The target was the methylated-DNA-[protein]-cysteine S-methyltransferase DNA binding domain-containing protein from Streptomycetaceae.

Target sequence: MTDSGTDDGEGALPPFAESVLDLTERIPPGRVMTYGDVAEYLGEGGPRQVGRVMALYGGAVPWWRVIRADGALLPGHEQRALARYREEGTPLRSTAGRGPARGSRAAEDLPRVDLKLARWDGR

Starting antibody Fv, numbered sequentially along each chain: VH: EVQLQESGPSLVKPSQTLSLTCSVTGVSITRYLWNWIRKFPGNKFEYMGYIGFMGETEYNPSLKSRISFTRDTSKNQFYLKLNSVTTEDTATYYCAIERLTIWGAGTTVTVSS VL: DVVMTQSPVSLPVSLGDQASISCRSSQSLLYSDGNNYLHWFLQKPGQSPKLLIYKASNRASGVPDRFSGSGSGTDFTFKISRVEAEDLGVYFCFQNFQLPVTFGGGTKLEIK

Co-folded model of the target and the binder:
Amino acid sequence: MTDSGTDDGEGALPPFAESVLDLTERIPPGRVMTYGDVAEYLGEGGPRQVGRVMALYGGAVPWWRVIRADGALLPGHEQRALARYREEGTPLRSTAGRGPARGSRAAEDLPRVDLKLARWDGR
Amino acid sequence: EVQLQESGPSLVKPSQTLSLTCSVTGVSITRYLWNWIRKFPGNKFEYMGYIGFMGETEYNPSLKSRISFTRDTSKNQFYLKLNSVTTEDTATYYCAIERLTIWGAGTTVTVSS
Amino acid sequence: DVVMTQSPVSLPVSLGDQASISCRSSQSLLYSDGNNYLHWFLQKPGQSPKLLIYKASNRASGVPDRFSGSGSGTDFTFKISRVEAEDLGVYFCFQNFQLPVTFGGGTKLEIK
Repeated sequence: MTDSGTDDGEGALPPFAESVLDLTERIPPGRVMTYGDVAEYLGEGGPRQVGRVMALYGGAVPWWRVIRADGALLPGHEQRALARYREEGTPLRSTAGRGPARGSRAAEDLPRVDLKLARWDGR
Repeated sequence: EVQLQESGPSLVKPSQTLSLTCSVTGVSITRYLWNWIRKFPGNKFEYMGYIGFMGETEYNPSLKSRISFTRDTSKNQFYLKLNSVTTEDTATYYCAIERLTIWGAGTTVTVSS
Repeated sequence: DVVMTQSPVSLPVSLGDQASISCRSSQSLLYSDGNNYLHWFLQKPGQSPKLLIYKASNRASGVPDRFSGSGSGTDFTFKISRVEAEDLGVYFCFQNFQLPVTFGGGTKLEIK
């Protein structure tokens, strides 16, 4: 049964936003796409435009599966994203070999998504 | 069930700031983008802008110098402020969810001396 | 801004008649996904706007099948096959193909 009044396919979502969010919902658990991967897959826009759509409209989709090309966690949402990656088995890579910088913040010590292993090709 | 309700003053004097509240029940405002729209006398609607699920805002350029949106996630409310109002700002003001599928019933604001 | 031109302004009907409302846009609303980003809503007196048709031809949940939409590009039509008393109010088209969202001027459906 679909939720009343908030069905994904119903209503007036702008066309590029709809395309980005529809693709985001298709990314399997444990897999990711970069903002650039999404733009390339859709054949429209660029990473900046995809990032803006995710920042405005991404709340009801698995937003943690669309990420920066460097694998860094979304600033301000690192713990929420990390919880989802652990739940879904998303491959992560450590930054432990770099050693902690004096005065580093918790976000700077967090792992990154391992794009070599996690990147989804759209199939 | 998601419901939206606008509230605020029904009468505002010219040059003052209009402040409106949209109260949301049935869903967290942090999940969706939220819109403000107004309807002038004569059935003319004007889109005013939005506040995104992370709090980012965008305004209709016609209003950009006078308008701001904010929110309070603990109260599940978002707000409109419109500065330096004139009688031309007399309208019914609506809030609406992201896809414009659910709107509030509107609140009528008259700008008059 | 995309200009939306809606006609007629007022549409008097008898109950049971068909009603037809036109909406034209100043530029194409057809996107590369094959959808037209033109939508229709009704505002009954004293009530919230209610979405009826989205993407030109899709009925929203709970909207009776006597309501339909058609058209593509710049020309769109909204129809009620058999008008009922509960259908009275003002009908609007709007587009969100290009921001800002813009609206038609409305068509008042009323009993003659």

Every structure and effect reported here was computed rather than measured.

## Round 1

With VH T101Y and I102S and VL S61Y and F97L, the predicted interface was worse than that of the starting design, the first template. VL S61 had made two hydrogen bonds to target E10, and tyrosine kept only the backbone bond. VL L97 gained contact with target P15, while both VH positions stayed peripheral. The missing serine bond may have contributed to the decline.

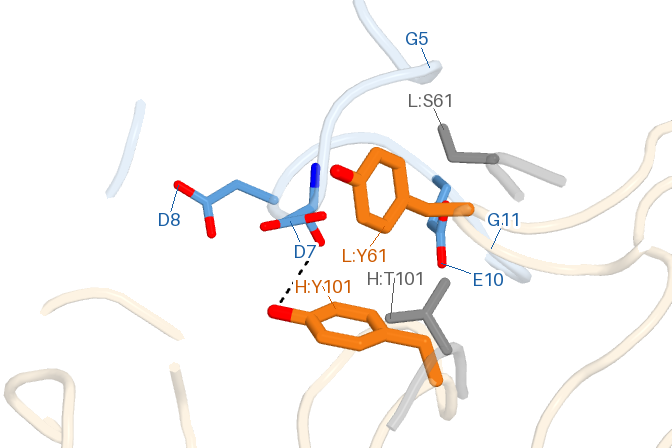
VL S61Y and VH T101Y near target D7, E10 and G11, with old side chains gray, new ones orange and target residues blue. Throughout, dashed lines are the polar contacts of just the one model drawn; the text counts only contacts that most of the models share.

## Round 2

The modelled complex bearing VH Y50R and VL Y54R was looser than the template's. VH R50 exchanged packing on target L56 for packing and a hydrogen bond with Y57, and VL R54 lost hold of target E10 and G11. The pose shifted, and VH F53 no longer packed against target A55, L56 or Y57. Flexible, charged arginines probably replaced the flat rings poorly.

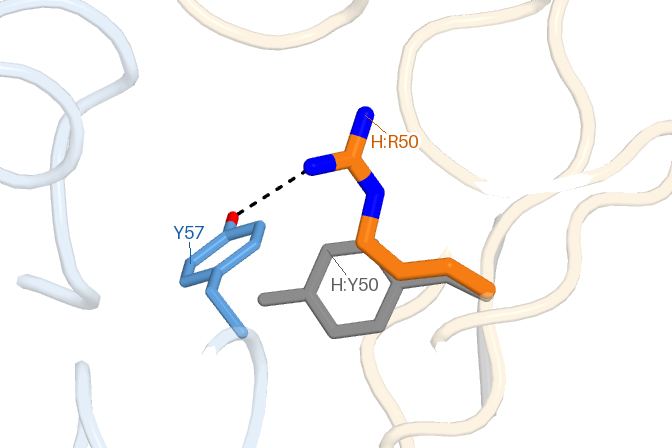
VH Y50R beside target Y57, with the old binder laid onto the new pose.

## Round 3

Upon VH M54L and VL F97I, the complex was predicted to form more readily, and this variant became the template. VH L54 rested against target A55 and H77, whereas methionine had met L74 and H77. VL position 97 only grazed target P15 in either form. Branched leucine may have fitted better beside A55, but neither mutation was tested alone.

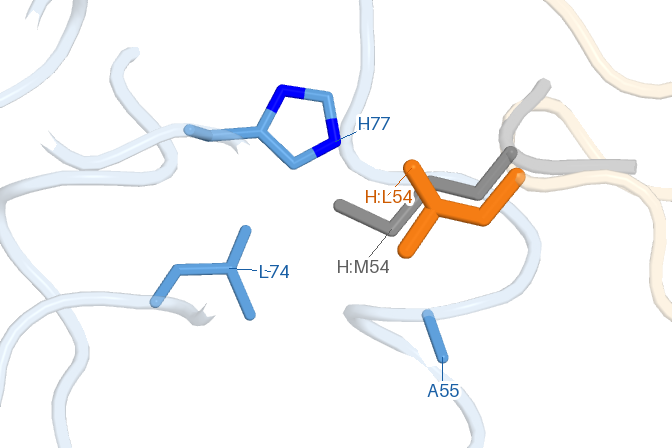
VH M54L among target A55, L74 and H77.

## Round 4

Introducing VH I97L and VL Y54K decreased predicted affinity. VH L97 kept its contact with target T6 and added D8. VL K54 hydrogen-bonded to the backbone of target E10 but gave up the ring's packing on E10 and G11. VH R99 also lost its bonds to target A12 and E18, and the new contacts apparently did not compensate.

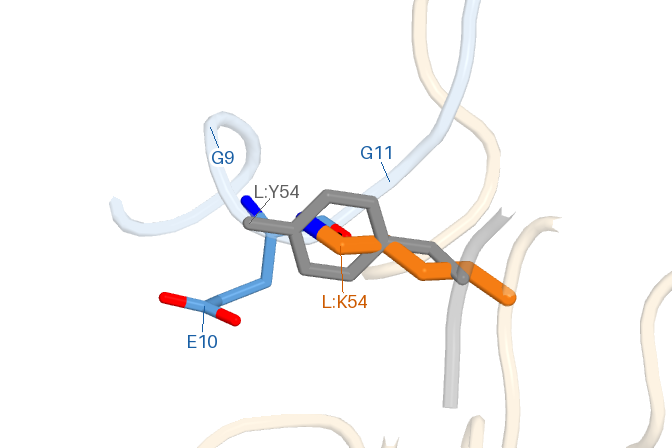
VL Y54K beside target G9, E10 and G11.

## Round 5

The CDR mutations VH Y32S and R99F and VL Y37F and S61L greatly weakened predicted binding. No reliable pose emerged, so the new contacts were unknown. In the template, VH Y32 had hydrogen-bonded to target D3 and T6, VH R99 had formed a salt bridge with E18, VL Y37 had lain against P15, and VL S61 had bonded to E10. Removing several polar groups together may have been too disruptive.

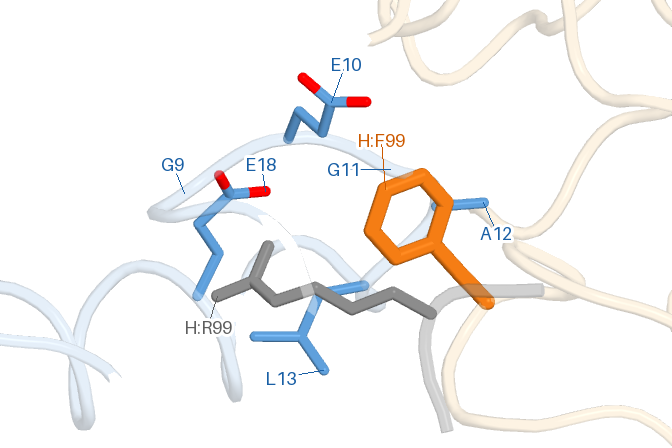
VH R99F near target G9 to L13 and E18, with the variant laid onto the template's pose.

## Round 6

VH F53Y with VH L54D appeared to impair modelled binding severely. VH Y53 retained the packing along target A55 to G59 and added a hydrogen bond to the backbone of target M54. VH D54 hydrogen-bonded to target H77 but lost leucine's packing on A55 and H77, and VH R99 lost its bonds to A12 and E18. Placing a charge at a largely nonpolar contact plausibly cost more than the new bonds returned.

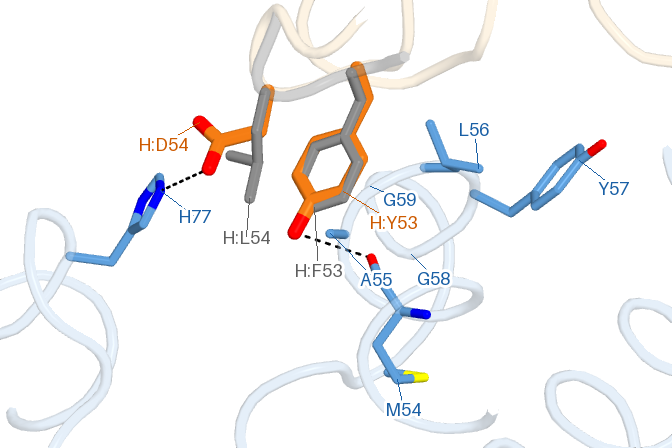
VH F53Y and L54D against target M54 to G59 and H77.

## Round 7

For VH Y32M with VL Y54H, the computed interface was poorer than the template's. VH M32 lost tyrosine's hydrogen bonds to target D3 and T6 and only brushed T6 and A60. VL H54 preserved ring packing on target E10 and G11. The contacts therefore pointed toward the VH mutation, without isolating it.

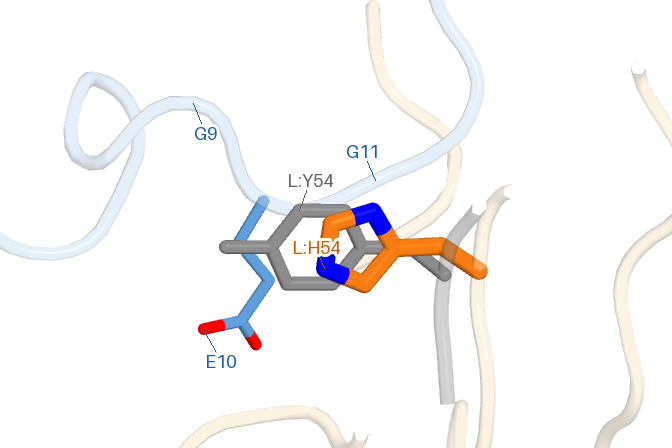
VL Y54H beside target G9, E10 and G11.

## Round 8

The complex bearing VH Y50M and VL A60R was predicted to be tighter, and both mutations entered the template. VH M50 packed against target L56 as tyrosine had, and VL R60, like alanine, scarcely reached target E10. The VH T57 backbone gained a hydrogen bond to target R52, while VH R99 lost its salt bridge with E18. An added positive charge near the acidic loop may have helped, but the contacts gave no clear explanation.

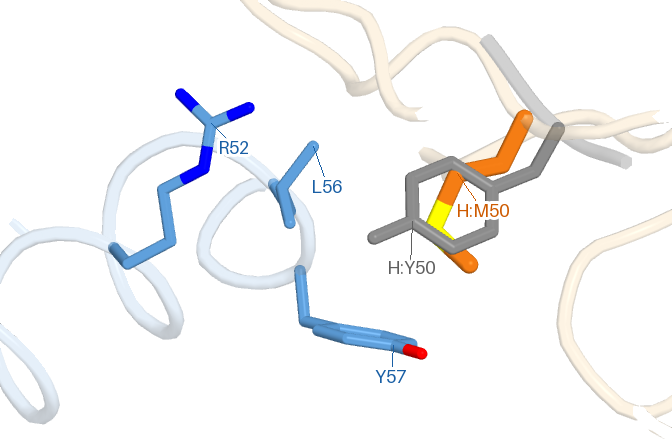
VH Y50M near target R52, L56 and Y57.

## Round 9

With VH T57Y and E98I and VL Y54K and K55R, the complex was expected to form far less readily. VH I98 contacted target A12 instead of L13 and Y57, VL K54 lost G11, and the salt bridge from VL position 55 moved from E18 to E10. VH position 57 lost its backbone bond to target R52. The whole pose shifted, suggesting that the new side chains did not support the original alignment.

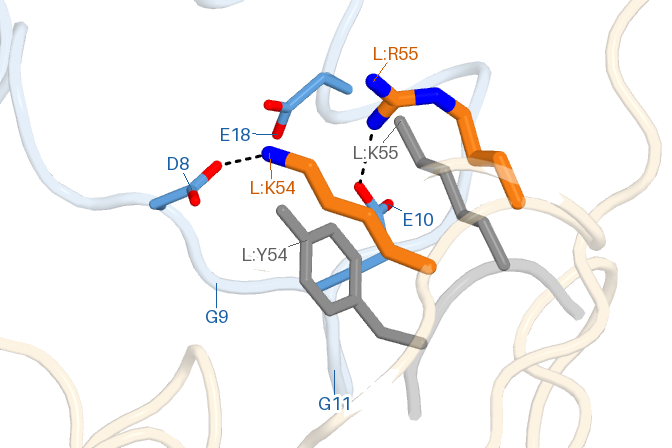
VL Y54K and K55R near target D8 to G11 and E18.

## Round 10

Introducing VL R59S and F94Y left predicted affinity about the same, and the template was retained. The mutations removed, respectively, a marginal contact with target E10 and packing on target A12. VL Y37 and K55 came to rest against A12 instead, which may have offset the loss.

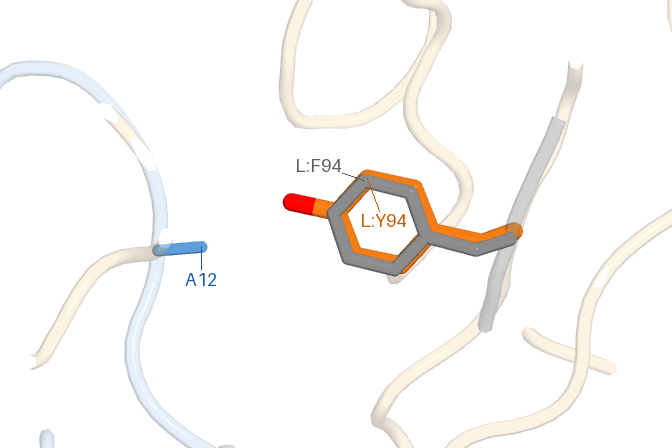
VL F94Y beside target A12.

## Round 11

The loop mutations VH R31A, G52D and E98L and VL I97V sharply weakened predicted binding. The variant could not be placed with confidence. Previously, VH R31 had bonded to target A60 through its backbone, VH E98 had packed against L13 and Y57, and VL I97 had skimmed P15. VH G52 had lain near target A55 and L56, where a charged side chain might fit badly, but the cause remained unresolved.

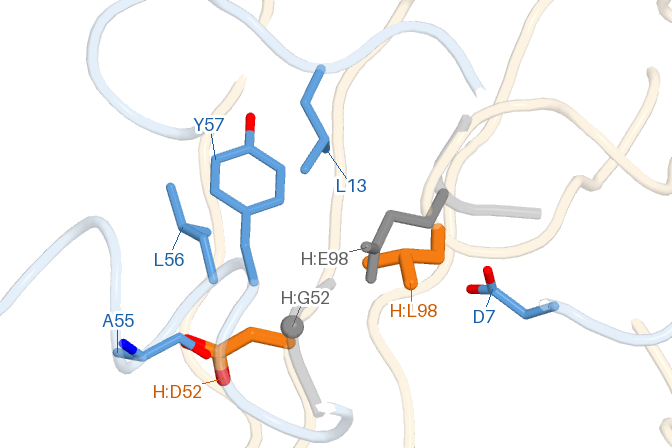
VH E98L and G52D with target D7, L13, A55, L56 and Y57.

## Round 12

VH E98K with VL Y31F appeared to impair predicted binding heavily. VH K98 left target L13 and Y57 and made only glancing contact with E10. VL F31 stayed on target P15 but, lacking the hydroxyl, lost the hydrogen bond to E44. The charge reversal, the lost bond or both could have been responsible.

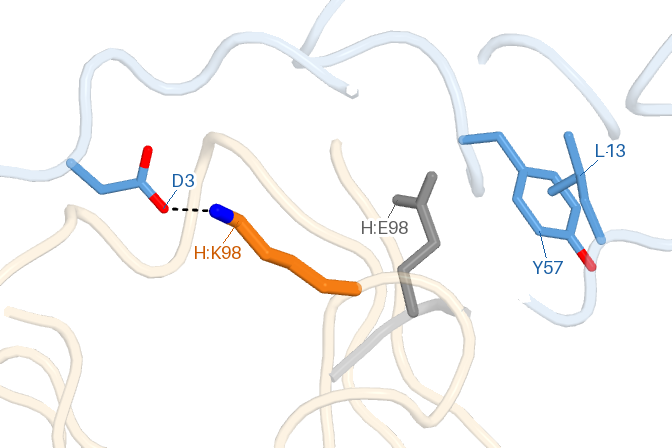
VH E98K with target D3, L13 and Y57.

## Round 13

With VH M50Y and L100Q and VL D33N and L99N, the predicted interface was better than the template's, and all four mutations were carried forward. The restored VH Y50 packed against target L56 as methionine had. VL D33 had sat close to the like-charged target E18, whereas neutral asparagine lightly touched S19, and VL K55 gained packing on E18. Relief of repulsion was a plausible cause. VH position 100 and VL position 99 made no stable target contact before or after, leaving their contribution unknown.

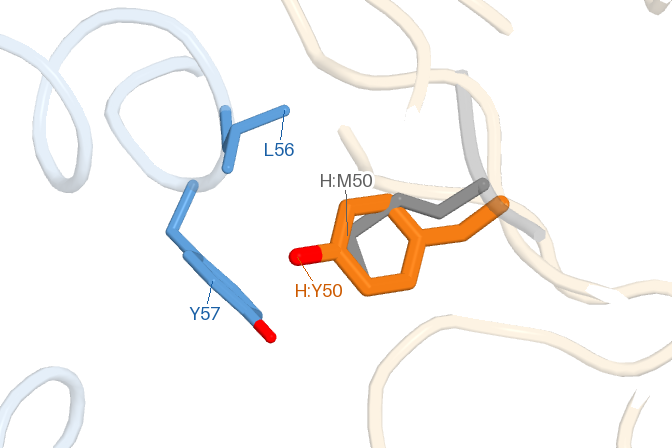
VH M50Y beside target L56 and Y57.

## Round 14

The modelled complex bearing VH E98M and VL Y37A was far looser than the template's, with no dependable pose. VH E98 had lain against target L13 and Y57. VL Y37 had packed against target P15 and hydrogen-bonded to E18, roles that alanine's short, nonpolar side chain was unlikely to fill. Either mutation could have driven the loss.

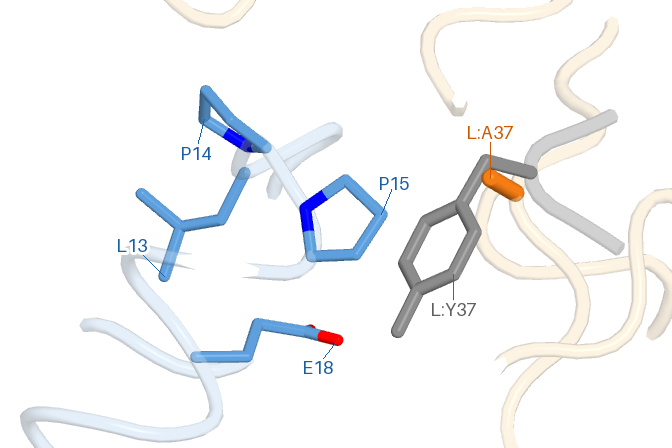
VL Y37A near target L13, P14, P15 and E18.

## Round 15

Upon VH L54W and VL Y31M, the complex was predicted to form much less readily. VH W54 kept leucine's contacts with target A55 and L74 and added packing and a hydrogen bond at H77. VL M31 held target P15 but lost E44. Elsewhere, VH R31 lost packing on target A60, and VH F53 on W63. The missing E44 bond, or displacement by the bulky indole, may have outweighed the gains.

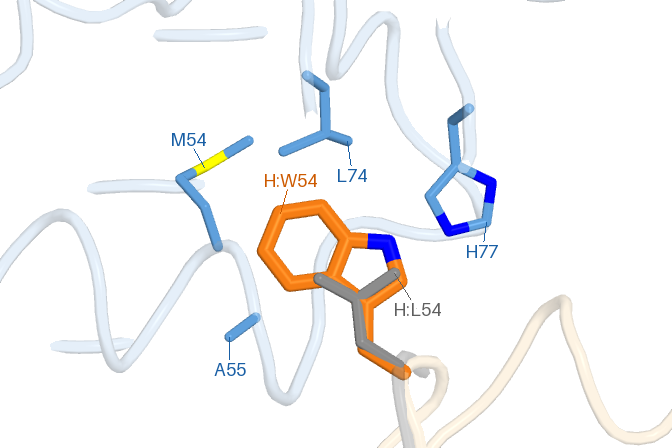
VH L54W among target M54, A55, L74 and H77.

## Final design and target preferences

The best design came from round 13 and was predicted to bind far better than the start. It carried VH M54L and L100Q and VL D33N, A60R, F97I and L99N.

Final sequence: VH: EVQLQESGPSLVKPSQTLSLTCSVTGVSITRYLWNWIRKFPGNKFEYMGYIGFLGETEYNPSLKSRISFTRDTSKNQFYLKLNSVTTEDTATYYCAIERQTIWGAGTTVTVSS VL: DVVMTQSPVSLPVSLGDQASISCRSSQSLLYSNGNNYLHWFLQKPGQSPKLLIYKASNRRSGVPDRFSGSGSGTDFTFKISRVEAEDLGVYFCFQNIQNPVTFGGGTKLEIK

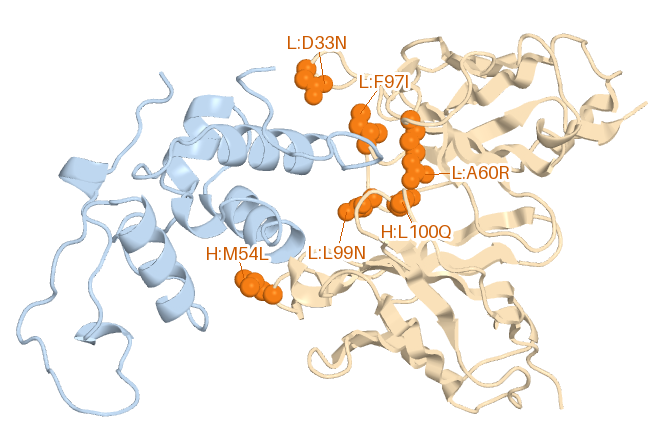
The final complex, with the target pale blue, the binder pale orange and side chains that differ from the start as orange spheres.

Because mutations always came in groups, preferences at single positions were inferred. Around target A55 to A60, the predictions favored nonpolar and aromatic packing from VH Y32, L33 and F53, with tyrosine or methionine at VH 50 and leucine at VH 54. VH E58 flanked this patch with a salt bridge to target R52.

Along target G9 to E18, they favored VH E98 against L13 and nearby Y57, VH R99 along the loop, and VL Y54 and S61 at E10. Tyrosines at VL 31 and 37 combined packing on target P15 with hydrogen bonds to E44 and E18, respectively. Near target E18, the preferred arrangement was a positive VL K55 and a neutral residue at VL 33.

Every variant that replaced VH E98, VL Y31 or VL Y37 fared far worse, and every one that replaced VL Y54 also lost ground. Variants with arginine at VH 50, or aspartate or tryptophan at VH 54, were likewise disfavored. Overall, the predictions favored preserving packing and tyrosine hydrogen bonds and avoiding like-charge neighbors over adding new polar contacts.